Side-chain swaps in a minibinder against an Alistipes methyltransferase

The target was the methylated-DNA--protein-cysteine methyltransferase from Alistipes.

Target sequence: MIRTLQLETPAGPVTVTASDDAVTGLRFGTESPEGAQPCREEEAGPLLRETARQLREYFAGERRTFTLPLAPHGSEFQKKVWAALRTIPYGETRTYRQIAEQIGHNLAFRAVGMANNRNPIGILIPCHRVIGYDGKMTGYAAGIGIKEQLLALETRR

Starting minibinder: MSFIEKFPKDIQLVIKRMSEKDYEKFKKFIDENIDPDDTDKDKYYEAAVDFLDQNDLMDLFPQ

Folding the sequences together gives this model.
Amino acid sequence: MIRTLQLETPAGPVTVTASDDAVTGLRFGTESPEGAQPCREEEAGPLLRETARQLREYFAGERRTFTLPLAPHGSEFQKKVWAALRTIPYGETRTYRQIAEQIGHNLAFRAVGMANNRNPIGILIPCHRVIGYDGKMTGYAAGIGIKEQLLALETRR
Amino acid sequence: MSFIEKFPKDIQLVIKRMSEKDYEKFKKFIDENIDPDDTDKDKYYEAAVDFLDQNDLMDLFPQ
Repeated sequence: MIRTLQLETPAGPVTVTASDDAVTGLRFGTESPEGAQPCREEEAGPLLRETARQLREYFAGERRTFTLPLAPHGSEFQKKVWAALRTIPYGETRTYRQIAEQIGHNLAFRAVGMANNRNPIGILIPCHRVIGYDGKMTGYAAGIGIKEQLLALETRR
Repeated sequence: MSFIEKFPKDIQLVIKRMSEKDYEKFKKFIDENIDPDDTDKDKYYEAAVDFLDQNDLMDLFPQ
């Protein structure tokens, strides 16, 4: 059964999508994927409740790493990119070129940006930690303002 | 302007590495998704990457 849980965060509402076994989506906003069953937190299974707890800790500045099972849907290339994103430590950033080099596709850095923007599980797969050279890259699905808030959170003392 | 010249240079290199079979599929995909009068190289880049990704051809980008 695929369920969604909506959470309020300091950066706005988020909708988390999960099966019983893994988180498959996290998007800013309130829209549920077609076929997913919305639920309240008290009715959510243990995975969605744990996801909510970890997200609240993250936004409180109390959590730097997540220990949630993730199952993003995507192509083999997209999964390579998203796996590389998960190697970026909290509070650090990488450029699109650095990610492209890490996955062995040095000349495909724009395609890395496209995959980054198509990340289905925001925050938990830290696409907000990838930046462009001059800030013109619009590689965050929820918009640059939210990306800036997440980066500011991670660099606060 | 030739079909290949509509694309950014890095995509032009990728197109040259396609088999004839993949090229024919690629051209059909582009013709179905982009107006032939469109000159926006960003649209051509994104469509090319979508095709390559959908067909497991991302390794055509040089290493």

All structures and outcomes here were predicted by a model, and none was tested experimentally.

Trial 1 made the swaps E46D, D53Y and N55K in the binder's third helix, and ranked about level with the starting design. Y53 traded the aspartate's hydrogen bond to target S75 for packing against target E76, F77, K80 and H105. D46 left target M114 for a salt bridge with target R118, and position 55 still had no steady partner. The pose shifted, with binder D42 moving from target R110 to R118 and binder D50 losing its bridge to R118. Gains and losses may have cancelled, and the start remained the baseline.

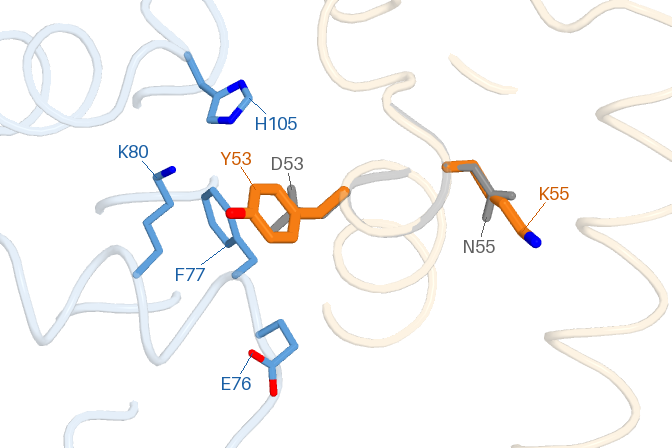
D53Y and N55K near target E76, F77, K80 and H105, with the old binder laid onto the new pose, old side chains gray, new ones orange and target residues blue. These views use one predicted model apiece and draw its polar contacts as dashes; a bond that most other predictions lack is treated as absent in the text.

Trial 2 combined Y45E, D50H and D59V, and came out far behind in the prediction. In the baseline, binder Y45 lay against target R110 and M114 and hydrogen-bonded to the backbone of A111, while binder loop residue D59 only grazed target H105. The variant could not be placed reliably, but losing both the ring at 45 and the D50 salt bridge was a plausible cause.

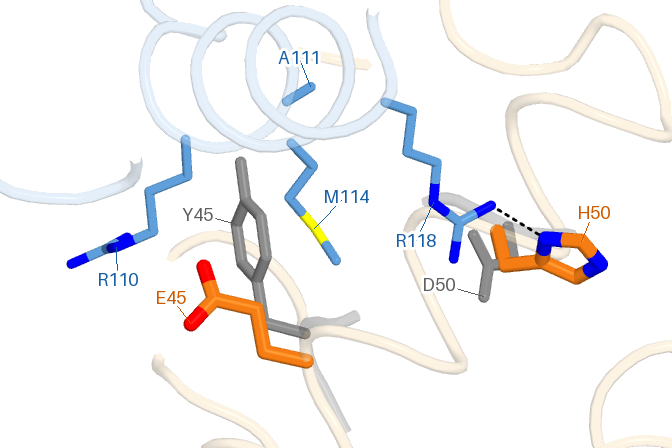
Y45E and D50H beside target R110, A111, M114 and R118.

In trial 3, Y45F, E46P and D59K ranked worse, leaving the binding mode uncertain. Phenylalanine kept the ring but lacked the hydroxyl. Proline replaced a side chain that had rested on target M114 and, having no amide hydrogen, may also have disturbed the third helix.

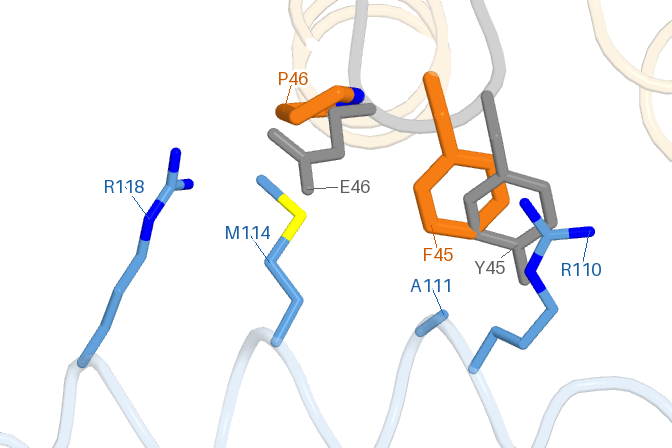
Y45F and E46P with target R110, A111, M114 and R118.

Trial 4, with Y45Q, M58L and P62I, was predicted to destabilize the complex greatly. Besides removing the ring at 45, it altered the binder's C-terminal loop, where M58 had met target F77 and P62 had met target L107. Both loop replacements were hydrophobic, but without a trustworthy pose their fit could not be judged.

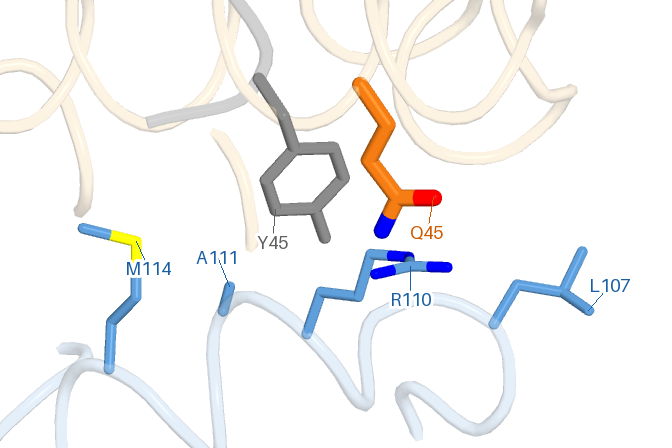
Y45Q among target L107, R110, A111 and M114.

Trial 5 put Y45Q with D50E and D59A, and the modelled interaction got much weaker. No clear pose emerged. Since position 50 kept its charge and D59 had made little contact, suspicion fell on glutamine, which offered no flat aromatic face to target R110 and M114.

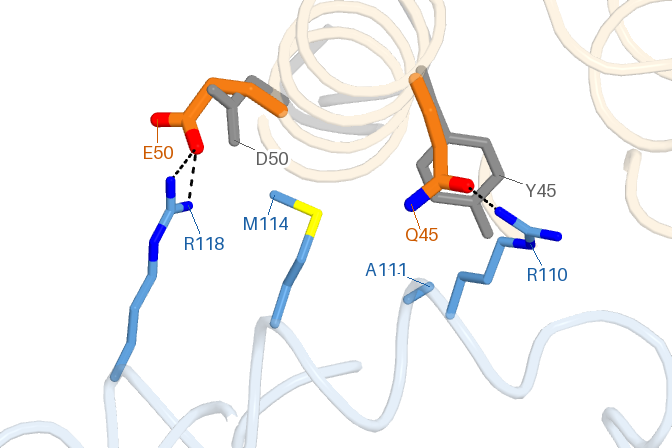
Y45Q and D50E near target R110, A111, M114 and R118.

The swaps of trial 6, E46K, M58V and F61N, made the design far less likely to bind, by the model. Binder F61 had covered target A108, and M58 had reached target F77. A polar asparagine and a short valine probably thinned this hydrophobic patch, while K46 put positive charge near target R118, though no dependable structure confirmed either idea.

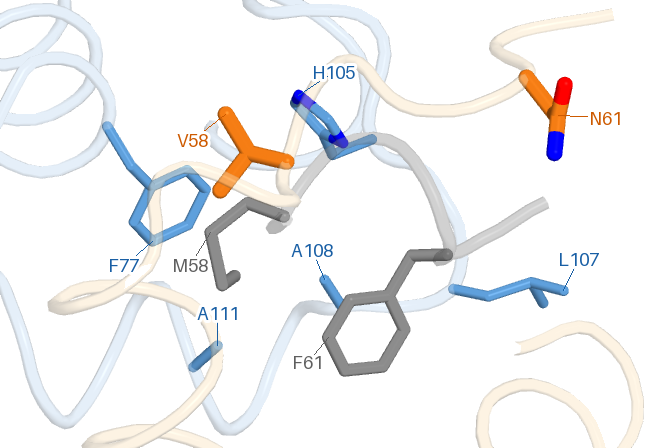
M58V and F61N, laid onto the baseline pose, with target F77, H105, L107, A108 and A111.

Trial 7 introduced D42Y, D59T and P62F, and ranked far worse. The binder gave up the acid that had paired with target R110 and the rigid proline beside target L107. Its placement became uncertain, so there was no evidence that the new rings found partners.

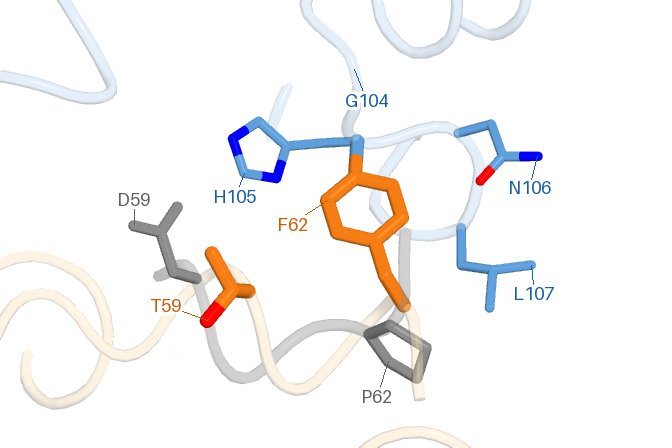
P62F and D59T alongside target G104, H105, N106 and L107.

With E46P, D50H and D53E, trial 8 fell far behind in the prediction and gave no convincing pose. A proline within the third helix, the loss of the acid facing target R118 and a longer side chain at target S75 could each have contributed.

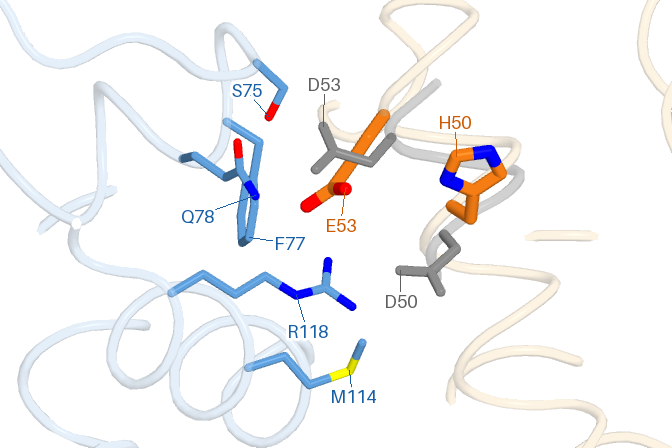
D53E and D50H with target S75, F77, Q78, M114 and R118.

Trial 9 brought D42M, V49R and M58Q, which greatly weakened the modelled interaction. Binder V49 had nestled against target A111 and M114, a spot probably ill suited to a long, charged arginine. The other swaps removed the acid at target R110 and made the partner of target F77 polar. The resulting arrangement was unresolved.

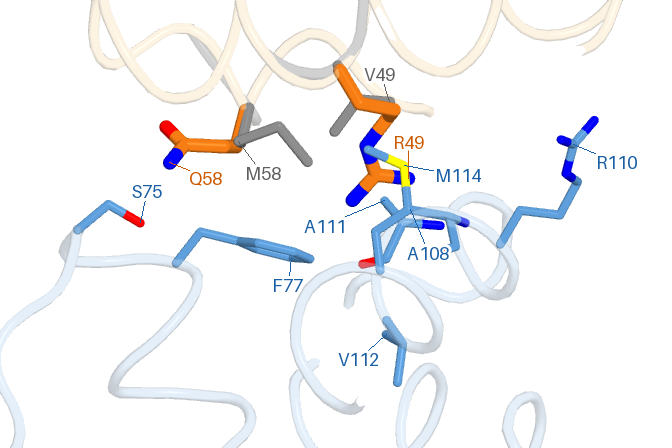
M58Q and V49R, laid onto the baseline pose, near target F77, A108, A111 and M114.

Trial 10 used Y45F, D50E and D53E, and was predicted to destabilize the complex. These swaps only removed a hydroxyl and lengthened two acids, yet the binder no longer docked with any certainty. The starting pose may have depended on the exact geometry of its polar contacts to target A111, R118 and S75.

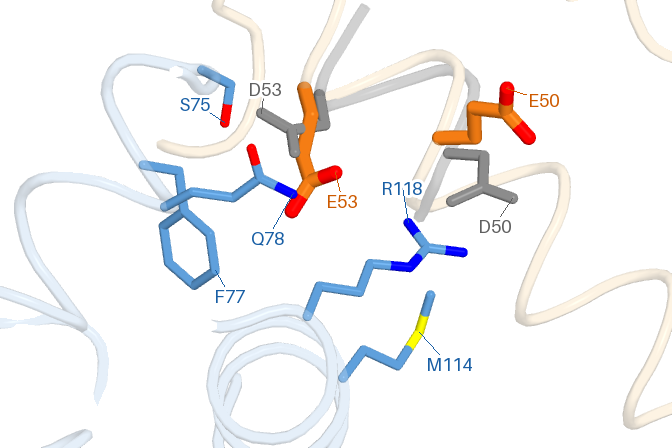
D53E and D50E beside target S75, F77, Q78, M114 and R118.

In trial 11, Y45H, V49I and D53E left the design much less likely to bind, by the model. Histidine offered target R110 and M114 a smaller, more polar ring, isoleucine added bulk at target A111, and glutamate changed the reach to target S75. With no reliable pose, these remained only possible causes.

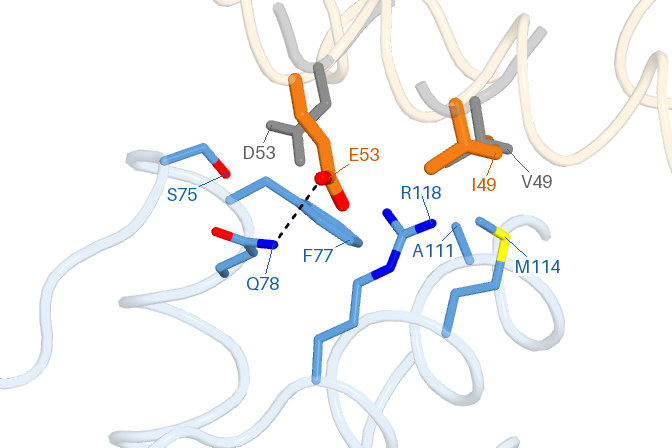
D53E and V49I near target S75, F77, A111 and M114.

Trial 12 tried Y45M, M58I and P62Y, and ranked worse. All three could still supply nonpolar surface to their former neighbours, target M114, F77 and L107, but the model settled on no firm pose. That suggested shape mattered as well as hydrophobicity. The starting design was still the baseline.

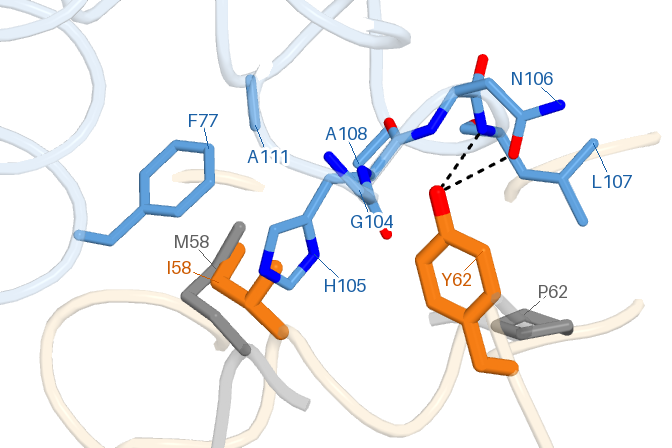
P62Y and M58I with target F77, H105, L107 and A108.

Trial 13 made D53Y, Q54K and Q63P, and came out ahead in the prediction. Y53 again left target S75 to spread across E76, F77, K80 and H105, and K54 reached target E76, where glutamine had lacked a steady contact. P63 lost the hydrogen bond to the backbone of target G104 and only brushed L107. As the pose shifted, D10 in the binder's first helix took over the salt bridge to target R110, and binder D42 moved to target M114 and R118, which binder V49 and D50 respectively let go. D53Y had brought no net gain in trial 1, so the accompanying swaps seemed to matter. All three were carried into the new baseline.

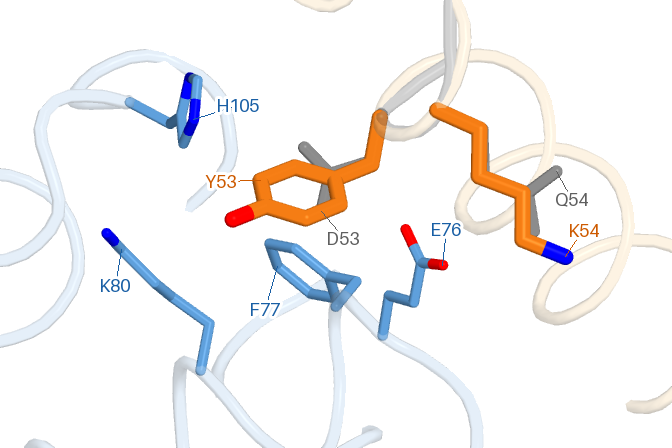
D53Y and Q54K with target E76, F77, K80 and H105, the old binder laid onto the new pose.

Trial 14 applied Y45D, K54L and P63S to that baseline, and ranked far worse. Binder Y45 had been pressed against target R110, A111 and M114, a surface that a short, charged aspartate was unlikely to cover. The lysine beside target E76 and the terminal proline went too, and the variant had no well-defined pose.

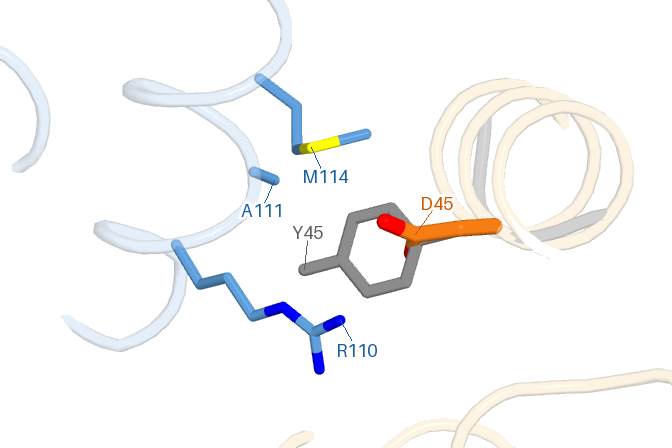
Y45D, laid onto the baseline pose, with target R110, A111 and M114.

In trial 15, D42K, Y45F and E46D weakened the modelled interaction. K42 lost the salt bridge to target R118 and scarcely reached M114. F45 stayed against target R110, A111 and M114 but without the backbone hydrogen bond. D46 kept a bridge to target R118 while losing the glutamate's packing on M114 and R118, so the cost may have been cumulative.

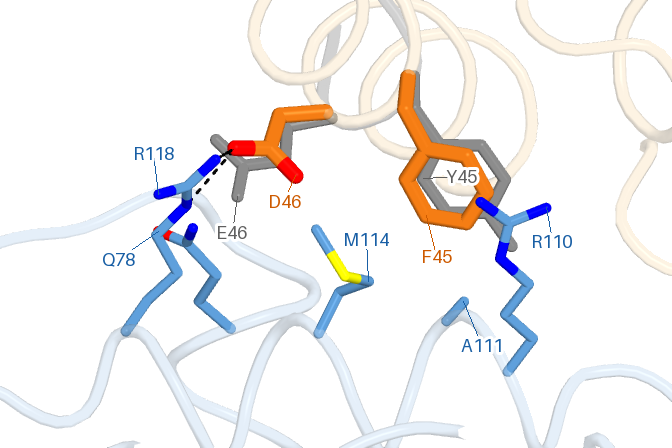
Y45F and E46D among target Q78, R110, A111, M114 and R118.

Trial 16 combined D42K and E46D with N55K, and came out behind in the prediction. K42 only skimmed target R118, D46 retained just its salt bridge, and K55 found no lasting partner. Because Y45 was intact here, the shared swaps at 42 and 46 were the likelier cause of both setbacks.

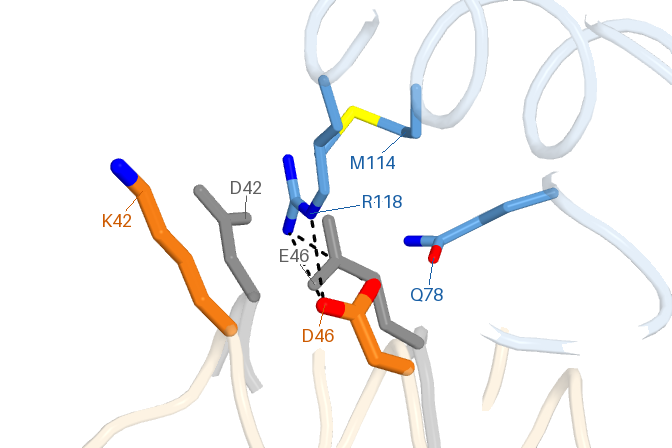
E46D and D42K near target Q78, M114 and R118.

Trial 17 joined D10L to D42K and Y45F, and was predicted to stabilize the complex greatly. L10 lay against target R110 without the former salt bridge, K42 had no steady target contact, and F45 sat on target A111 and M114, giving up R110 and the hydrogen bond. Binder E46 kept its bridge to target R118 but no longer packed against it. These contacts, mostly losses, did not explain the gain. Relative to trial 15, the design had leucine at 10 and retained glutamate at 46, and either or both could have made the difference.

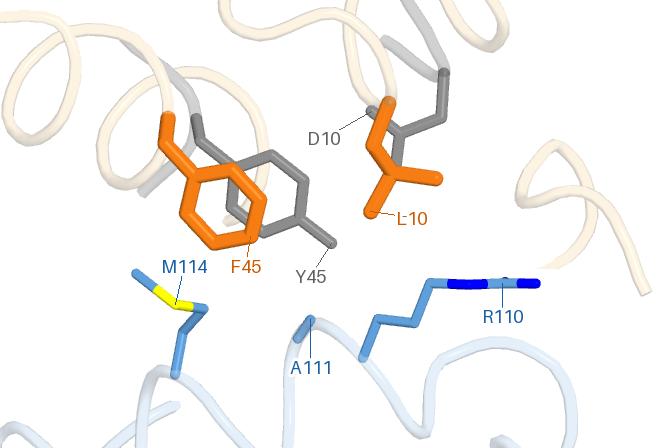
Y45F and D10L beside target R110, A111 and M114.

The trial 17 design was the best overall and ranked far better than the start, carrying D10L, D42K, Y45F, D53Y, Q54K and Q63P.

Final sequence: MSFIEKFPKLIQLVIKRMSEKDYEKFKKFIDENIDPDDTDKKKYFEAAVDFLYKNDLMDLFPP

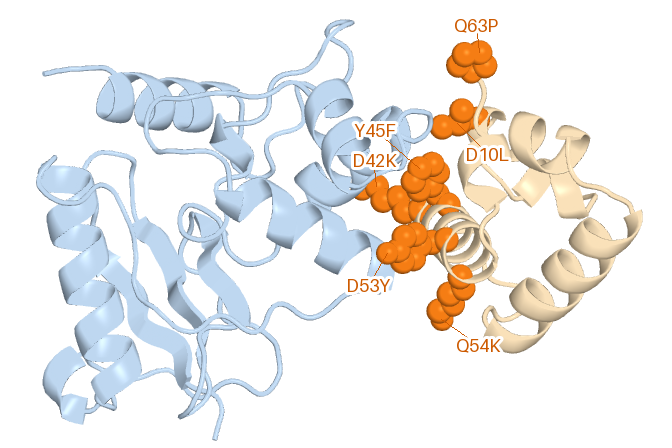
The whole final complex, with the target pale blue, the binder pale orange and side chains that differ from the start as orange spheres.

Against this target, the predictions favored a largely hydrophobic binder face with an acid at its edge, although no swap was tested alone. On the third helix, that meant phenylalanine or tyrosine at 45 over target A111 and M114, a compact valine at 49 against target F77 and A111, and tyrosine at 53 across target E76, F77, K80 and H105. Glutamate at 46 supplied the salt bridge to target R118. In the binder's loop, M58 covered target F77 and H105, and F61 covered target L107, A108 and A111. The best design held target R110 through packing by binder L10 and backbone hydrogen bonds from P62 and P63, without needing an acid there.

The predictions disfavored combinations that put a polar or non-aromatic residue at binder position 45, proline or lysine at 46, a larger side chain at 49, or replacements for M58, F61 or P62. They also went against shortening E46 while turning D42 into lysine, which probably left target R118 with too little support.